# Side-chain replacements in a minibinder against a Rhizobium serine protease

The target is an S1-C subfamily serine protease from Rhizobium, possibly a single domain of it.

Target sequence: MVSDAPVAEPAAPRTIHIARGPLADAEMANSPDGPGARVVVVAEGSVAAQAGLQPDDVIVALDQQPVTDVGQLLSILVKEHARALITVVRNGHRLFVAADVQTQ

Starting binder sequence: SAYRFLGFIIDEETLIIRFRDNRRGKNRELRAPSRKAREIVKALKKFAKYLPDDYRRFAERLAEYTELALKALEKYLQ

The predicted pose of the binder on its target:
């Protein structure tokens, strides 16, 4: 036995991949420390990465609509967003990230 | 356009404008104190229409996004 798969299995987070919009190619999970959707992965070159979103950011609002978990984030993202104002908690501080989905 | 808007970040101390410099082919940032945000919006709105076409759309988008983010920050700080 070269690898013990059960030992490596807990490292796979339960994440939701975002397919479209200002968070396209990000992977999200419920925040472990309170309400919000935590960014687990933000793909290099994505709209979110270029706008300055980072792993471990906790999204707490999108376009001033509260985000308490990933499910709520997904419900907000059902509508098409040409741009987004993302409210994030990062390192214990609240900041606002504006992203524009339109390229060109 | 000489510049393409990528993103805007503001908290109570700092604002950061992220953009693509198309002439240099690289992403760049401008940083300023967030207390300057309202002044920056006013200046952009006042002068954007006089800029060359290559810069005007960038300036208009920057003014719009800065104002949107500033309003959200101000609501949070109240």
């Amino acid at each position: 036995m070269v690898s013990d798969a059960p030992v490596a299995e807990p490292a796979a987070p339960r994440t939701i991949h975002i397919a479209r919009g200002p968070l396209a190619d990000a992977e999200m999970a419920n925040s472990p420390d309170g309400p919000g959707a935590r960014v687990v992965v933000v793909a290099e070159g994505s709209v979110a990465a270029q706008a300055g979103l980072q792993p471990d950011d906790v999204i707490v609002a999108l376009d001033q609509q509260p985000v308490t978990d990933v499910g709520q984030l997904l419900s907000i993202l059902v509508k098409e967003h040409a741009r987004a104002l993302i409210t994030v908690v990062r390192n214990g501080h609240r900041l606002f990230v504006a992203a524009d989905v339109q390229t060109q | 356009s000489a510049y393409r808007f990528l993103g805007f970040i503001i908290d109570e101390e700092t604002l950061i404008i992220r953009f693509r410099d198309n002439r240099r082919g690289k992403n760049r940032e401008l940083r300023a104190p967030s207390r300057k945000a309202r002044e920056i919006v006013k200046a952009l709105k006042k002068f954007a229409k006089y800029l060359p076409d290559d810069y005007r759309r960038f300036a208009e988008r920057l003014a719009e996004y800065t104002e949107l983010a500033l309003k959200a920050l101000e609501k949070y700080l109240q």

All structures and outcomes here come from computational prediction, not from measurement.

1. Replacing binder tyrosine 76 with aspartate is predicted to weaken the hold on the target relative to the template, the best design so far. The tyrosine, on the second helix, lies against target Arg94 and Phe96. Aspartate forms a salt bridge with Arg94 but loses Phe96, suggesting that the charge pair cannot make up for the aromatic contact.

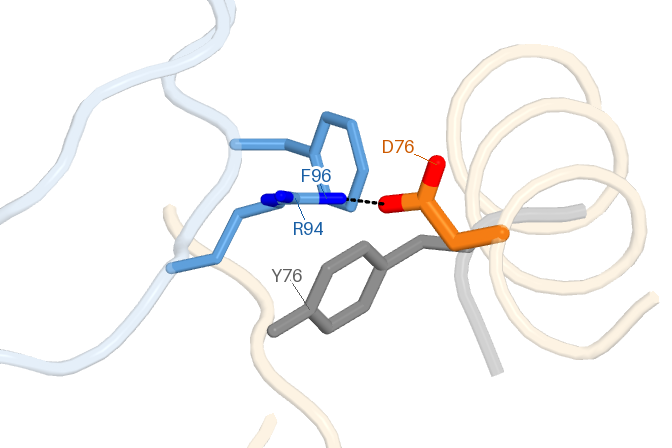
Tyrosine 76 to aspartate near target Arg94 and Phe96, with the old side chain gray, the new one orange and target residues blue. In every panel, a dashed line is a polar contact in that particular model; the text goes by what most predictions agree on, which may be fewer bonds.

2. With binder aspartate 11 changed to histidine, predicted binding deteriorates sharply. Asp11 sits in the loop after the first strand and touches target Leu95. The variant cannot be placed reliably on the target, so the cause is uncertain.

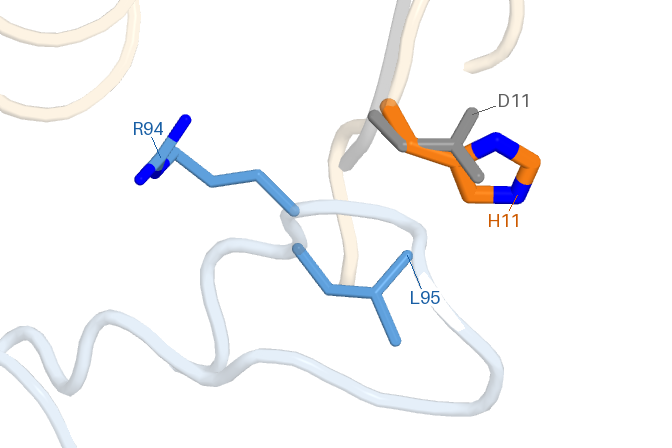
Aspartate 11 to histidine, beside target Arg94 and Leu95.

3. Changing binder aspartate 11 to asparagine gives a looser predicted complex. Asparagine keeps the Leu95 contact, although binder Ile9 loses touch with target Val97. Both replacements at position 11 remove a negative charge, which may matter with target Arg94 nearby, though no salt bridge to it is modelled.

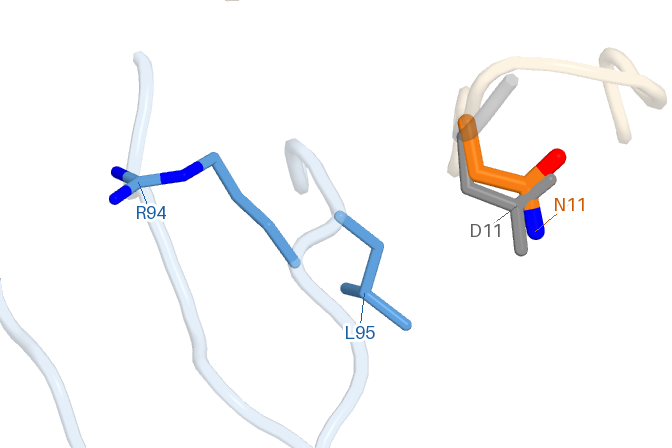
Aspartate 11 to asparagine, beside target Arg94 and Leu95.

4. The variant with binder leucine 68 changed to arginine is expected to bind about as well as the template. This second-helix position trades a hydrophobic contact with target Leu85 for a salt bridge with target Asp63. The two may roughly cancel, and leucine stays.

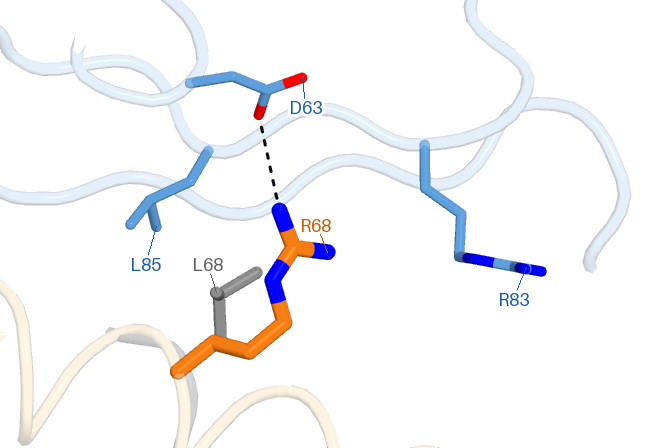
Leucine 68 to arginine, with target Asp63, Arg83 and Leu85.

5. For binder tyrosine 65 to histidine, the modelled interface binds far better. From the second helix, both rings rest against target Arg83, Ala98 and Asp100 and hydrogen-bond to Asp100. The contacts therefore do not explain the gain, though the smaller ring may fit more easily between these charged neighbors. This variant becomes the template.

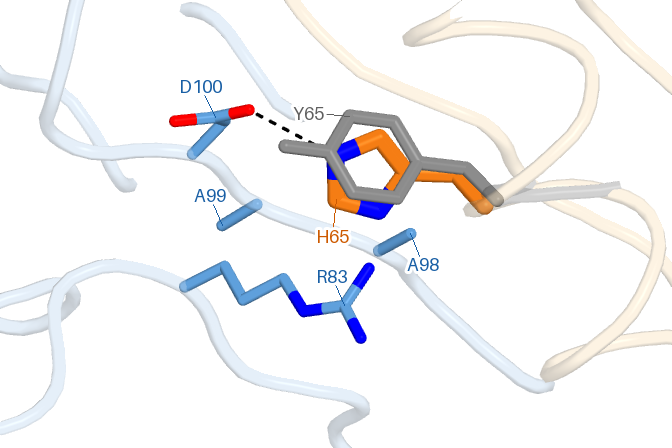
Tyrosine 65 to histidine, among target Arg83, Ala98, Ala99 and Asp100.

6. Changing binder leucine 6 to phenylalanine scores much worse than the template in predicted binding. Both side chains reach from the first strand to target Gln50. Binder Phe8 and Ile9 gain contacts with target Ala98 and Leu95, respectively, while binder Arg18 loses target Gly52. The rigid ring may disturb how the strand sits.

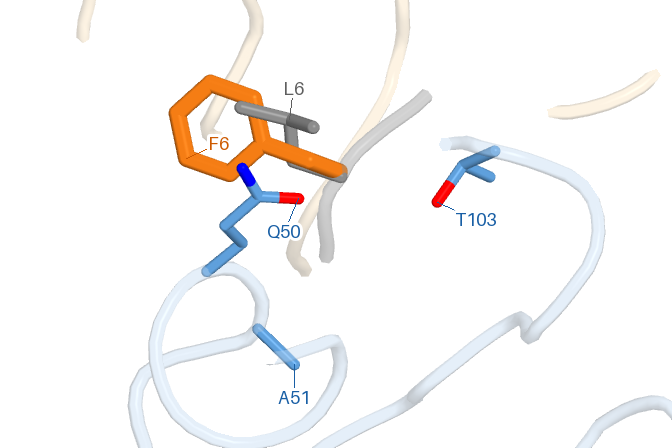
Leucine 6 to phenylalanine, near target Gln50, Ala51 and Thr103.

7. If binder phenylalanine 8 is replaced with leucine, the target is predicted to be held more tightly. Either residue makes a backbone hydrogen bond with target Ala98, helping pair the binder's first strand with a target strand. That bond does not explain the improvement, which may reflect an easier fit for the smaller side chain. Leu8 joins His65 in the template.

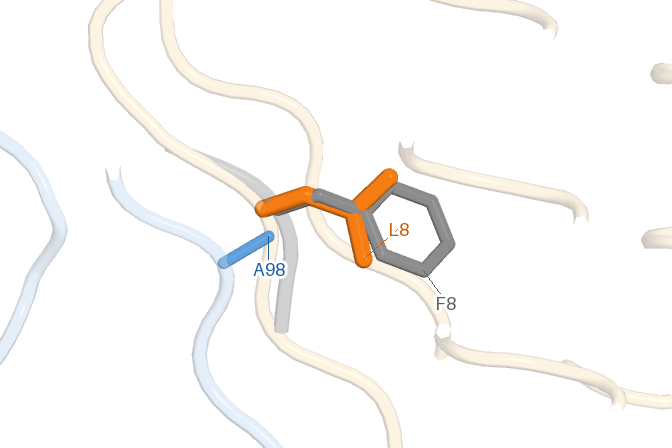
Phenylalanine 8 to leucine, next to target Ala98.

8. With binder leucine 6 changed to lysine, computed binding falls steeply. Leucine touches target Gln50, whereas the lysine variant has no dependable bound arrangement. A positive charge may be unwelcome here, but there are no contacts to confirm this.

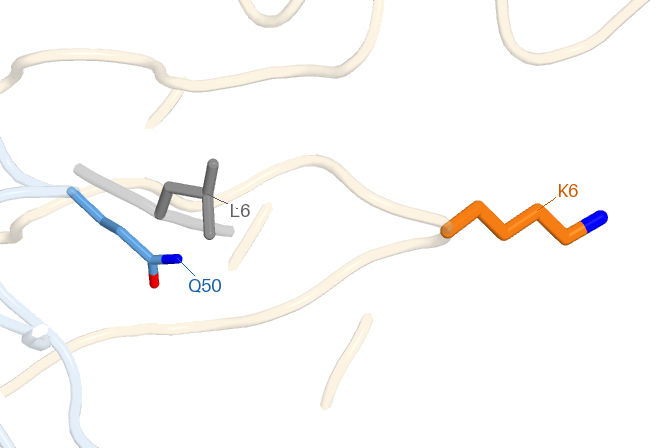
Leucine 6 to lysine near target Gln50, with the variant laid onto the earlier design's pose.

9. Changing binder alanine 69 to arginine gives a far looser predicted complex. The alanine, on the second helix, only grazes target Leu85. The variant's position on the target is uncertain, and a plausible reading is that a long, charged side chain finds no room here.

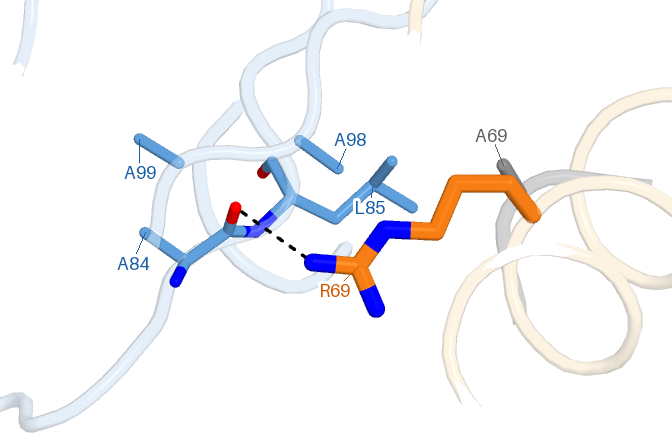
Alanine 69 to arginine, near target Ala84, Leu85, Ala98 and Ala99.

10. The variant with binder leucine 6 changed to glutamine should match the template in predicted affinity. Glutamine preserves the contact with target Gln50, so this position apparently does not need a hydrophobic side chain. The template keeps leucine.

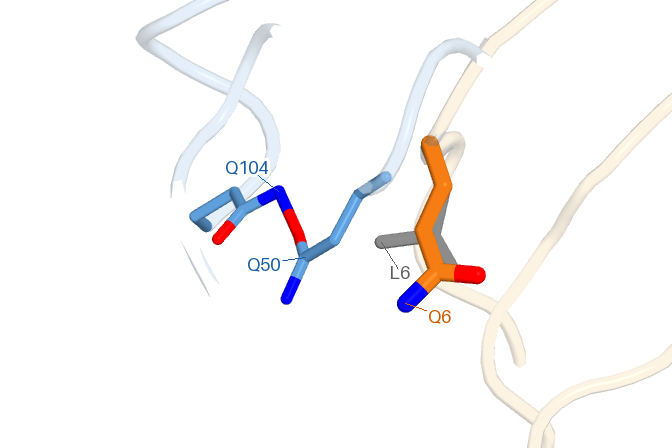
Leucine 6 to glutamine, with target Gln50 and Gln104.

11. For binder arginine 61 to lysine, the modelled interface binds essentially no differently. Arg61, on the second helix, forms a salt bridge with target Asp100 but lies near the like charge of target Arg83. Lysine keeps the bridge and avoids that close approach, without enough benefit to be adopted.

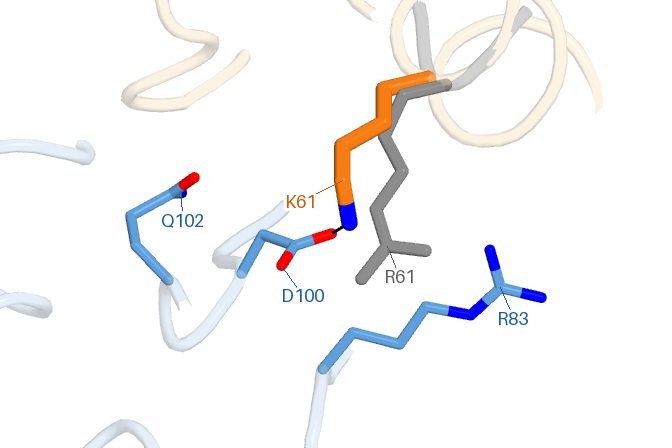
Arginine 61 to lysine, near target Arg83, Asp100 and Gln102.

12. Changing binder leucine 6 to glutamate comes out about level with the template in predicted binding and is not retained. The contact with target Gln50 again survives. Position 6 thus accepts leucine, glutamine and glutamate, which suggests that its limits concern ring bulk and positive charge more than polarity.

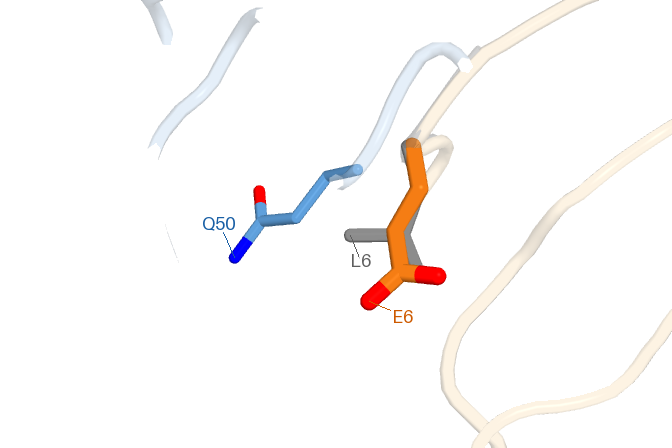
Leucine 6 to glutamate, beside target Gln50.

13. If binder isoleucine 9 is replaced with glutamate, the target is predicted to be held much more weakly. In the template, this first-strand residue nestles against target Gly52, Leu95 and Val97. No reliable complex emerges for the variant, perhaps because a carboxylate is costly to bury against this nonpolar patch.

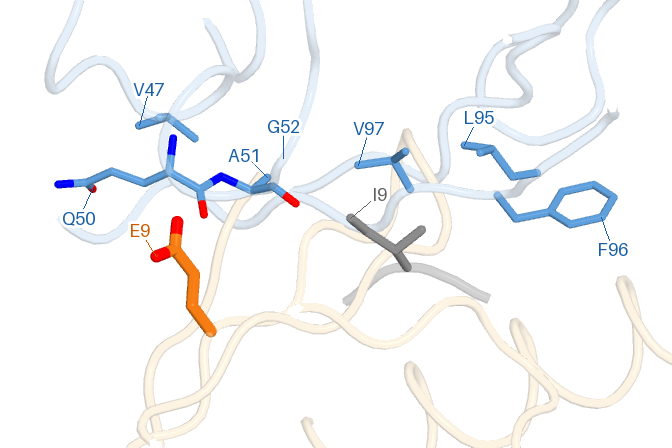
Isoleucine 9 to glutamate near target Gly52, Leu95 and Val97, with the variant laid onto the earlier design's pose.

14. With binder isoleucine 9 changed to threonine, predicted binding remains about the same. Threonine keeps the same neighbors, while binder Arg18 shifts its hydrogen bond from the backbone of target Gln50 to that of Ala51. Like isoleucine, threonine is uncharged and β-branched, which may be why it suits this strand position better than glutamate. Isoleucine stays.

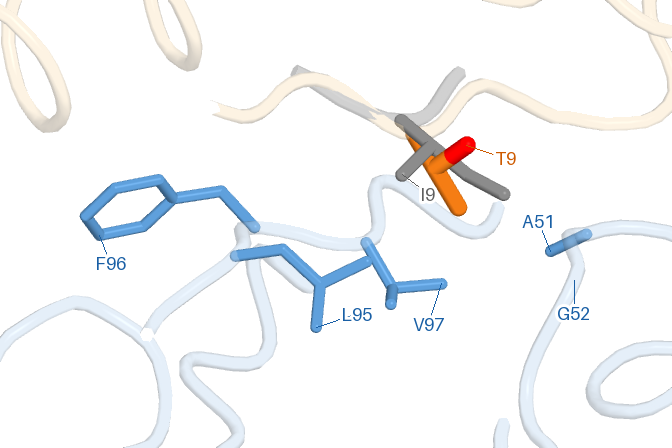
Isoleucine 9 to threonine, against target Gly52, Leu95 and Val97.

15. Changing binder arginine 4 to lysine gives a predicted complex about as tight as the template's. Arg4, early in the first strand, only brushes target Gln50, Gln102 and Gln104. Lysine settles against Gln102, but this contact seems to add little and the replacement is not kept.

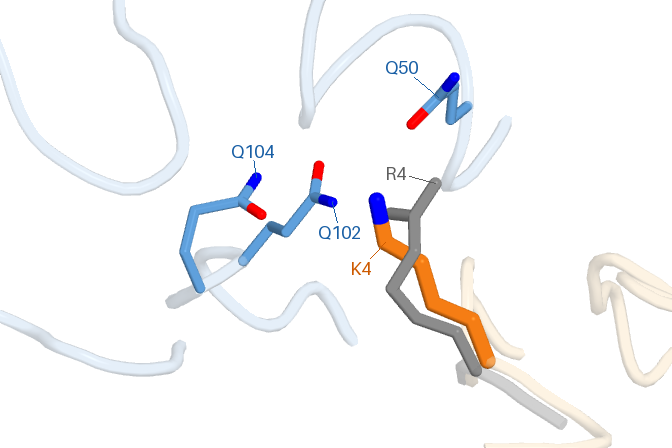
Arginine 4 to lysine, near target Gln50, Gln102 and Gln104.

16. The variant with binder arginine 61 changed to alanine is expected to bind about as well as the template. Alanine has no persistent target contact, losing both the salt bridge with Asp100 and the repulsive approach to Arg83. Since lysine keeps the bridge and fares no better, the bridge probably contributes little. Arg61 remains.

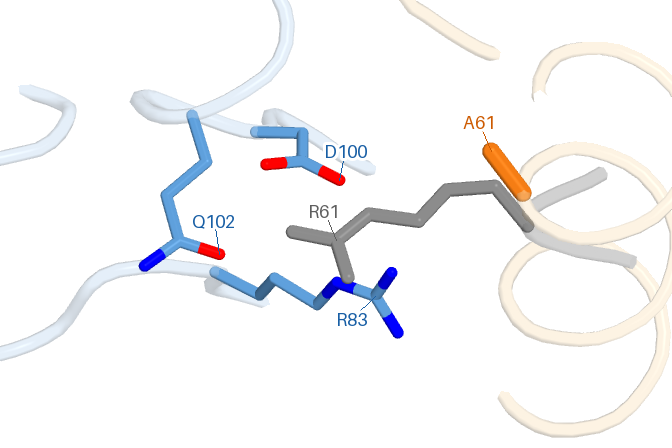
Arginine 61 to alanine, with target Arg83, Asp100 and Gln102.

17. For binder phenylalanine 5 to glutamate, the modelled interface binds far worse. The ring, on the first strand, covers target Ala98 and Asp100. Glutamate gives up this packing and brings a negative charge close to Asp100, while binder His65 loses its hydrogen bond to that residue. Repulsion and lost packing probably both contribute.

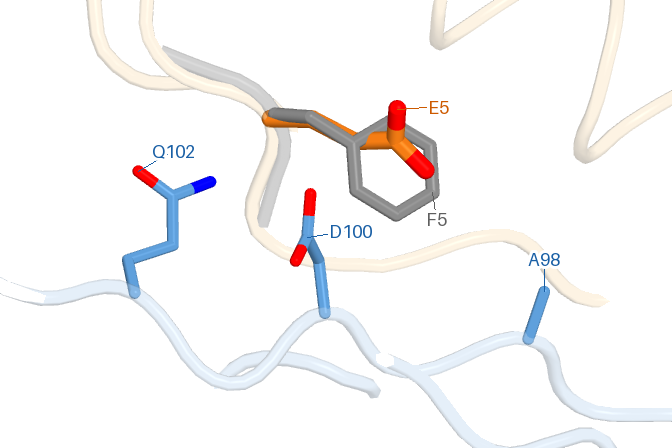
Phenylalanine 5 to glutamate, near target Ala98, Asp100 and Gln102.

18. Changing binder arginine 4 to tyrosine is roughly equivalent to the template in predicted binding and is not adopted. The ring lies along target Thr103 and Gln104, at the end of the chain. As with lysine, firmer contact from this peripheral position appears to bring little.

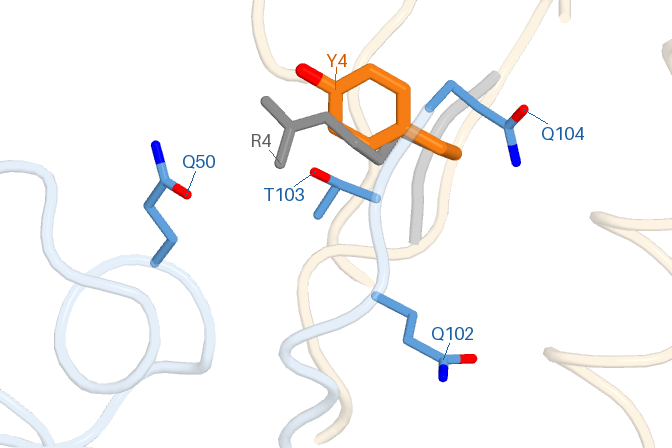
Arginine 4 to tyrosine, near target Gln102, Thr103 and Gln104.

The best design carries two replacements, tyrosine 65 to histidine and phenylalanine 8 to leucine. It is predicted to bind far better than the starting binder, with a confidently modelled interface.

Final binder sequence: SAYRFLGLIIDEETLIIRFRDNRRGKNRELRAPSRKAREIVKALKKFAKYLPDDYRRFAERLAEHTELALKALEKYLQ

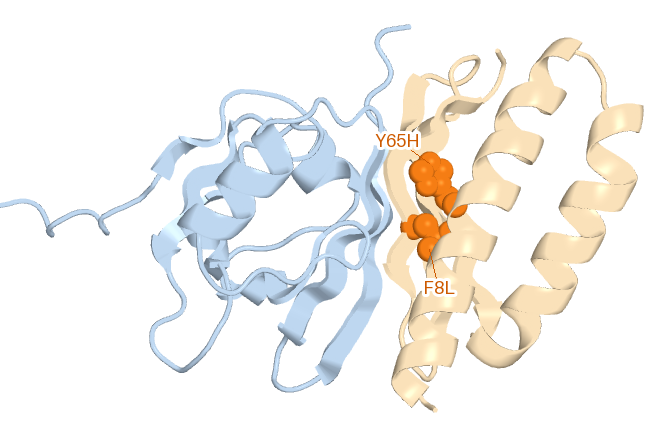
The final complex, with the target pale blue, the binder pale orange and the replaced side chains His65 and Leu8 as orange spheres.

For this target, the predictions favor a binder that pairs its first strand with target Phe96 and Ala98, through the backbone of binder positions 10 and 8, and lays a helix alongside. Leucine is preferred to phenylalanine at binder position 8, and histidine strongly to tyrosine at 65, facing target Arg83 and Asp100. The predictions also favor keeping phenylalanine at 5, an uncharged β-branched residue at 9, aspartate at 11, a small residue at 69 and tyrosine at 76, where it joins binder Ile10, Ala72 and Leu73 around target Phe96.

Binder positions 4, 61 and 68 tolerate the replacements tried, and position 6 accepts glutamine or glutamate. The predictions argue against glutamate at 5 or 9, phenylalanine or lysine at 6, histidine or asparagine at 11, arginine at 69, and trading the ring at 76 for aspartate's salt bridge.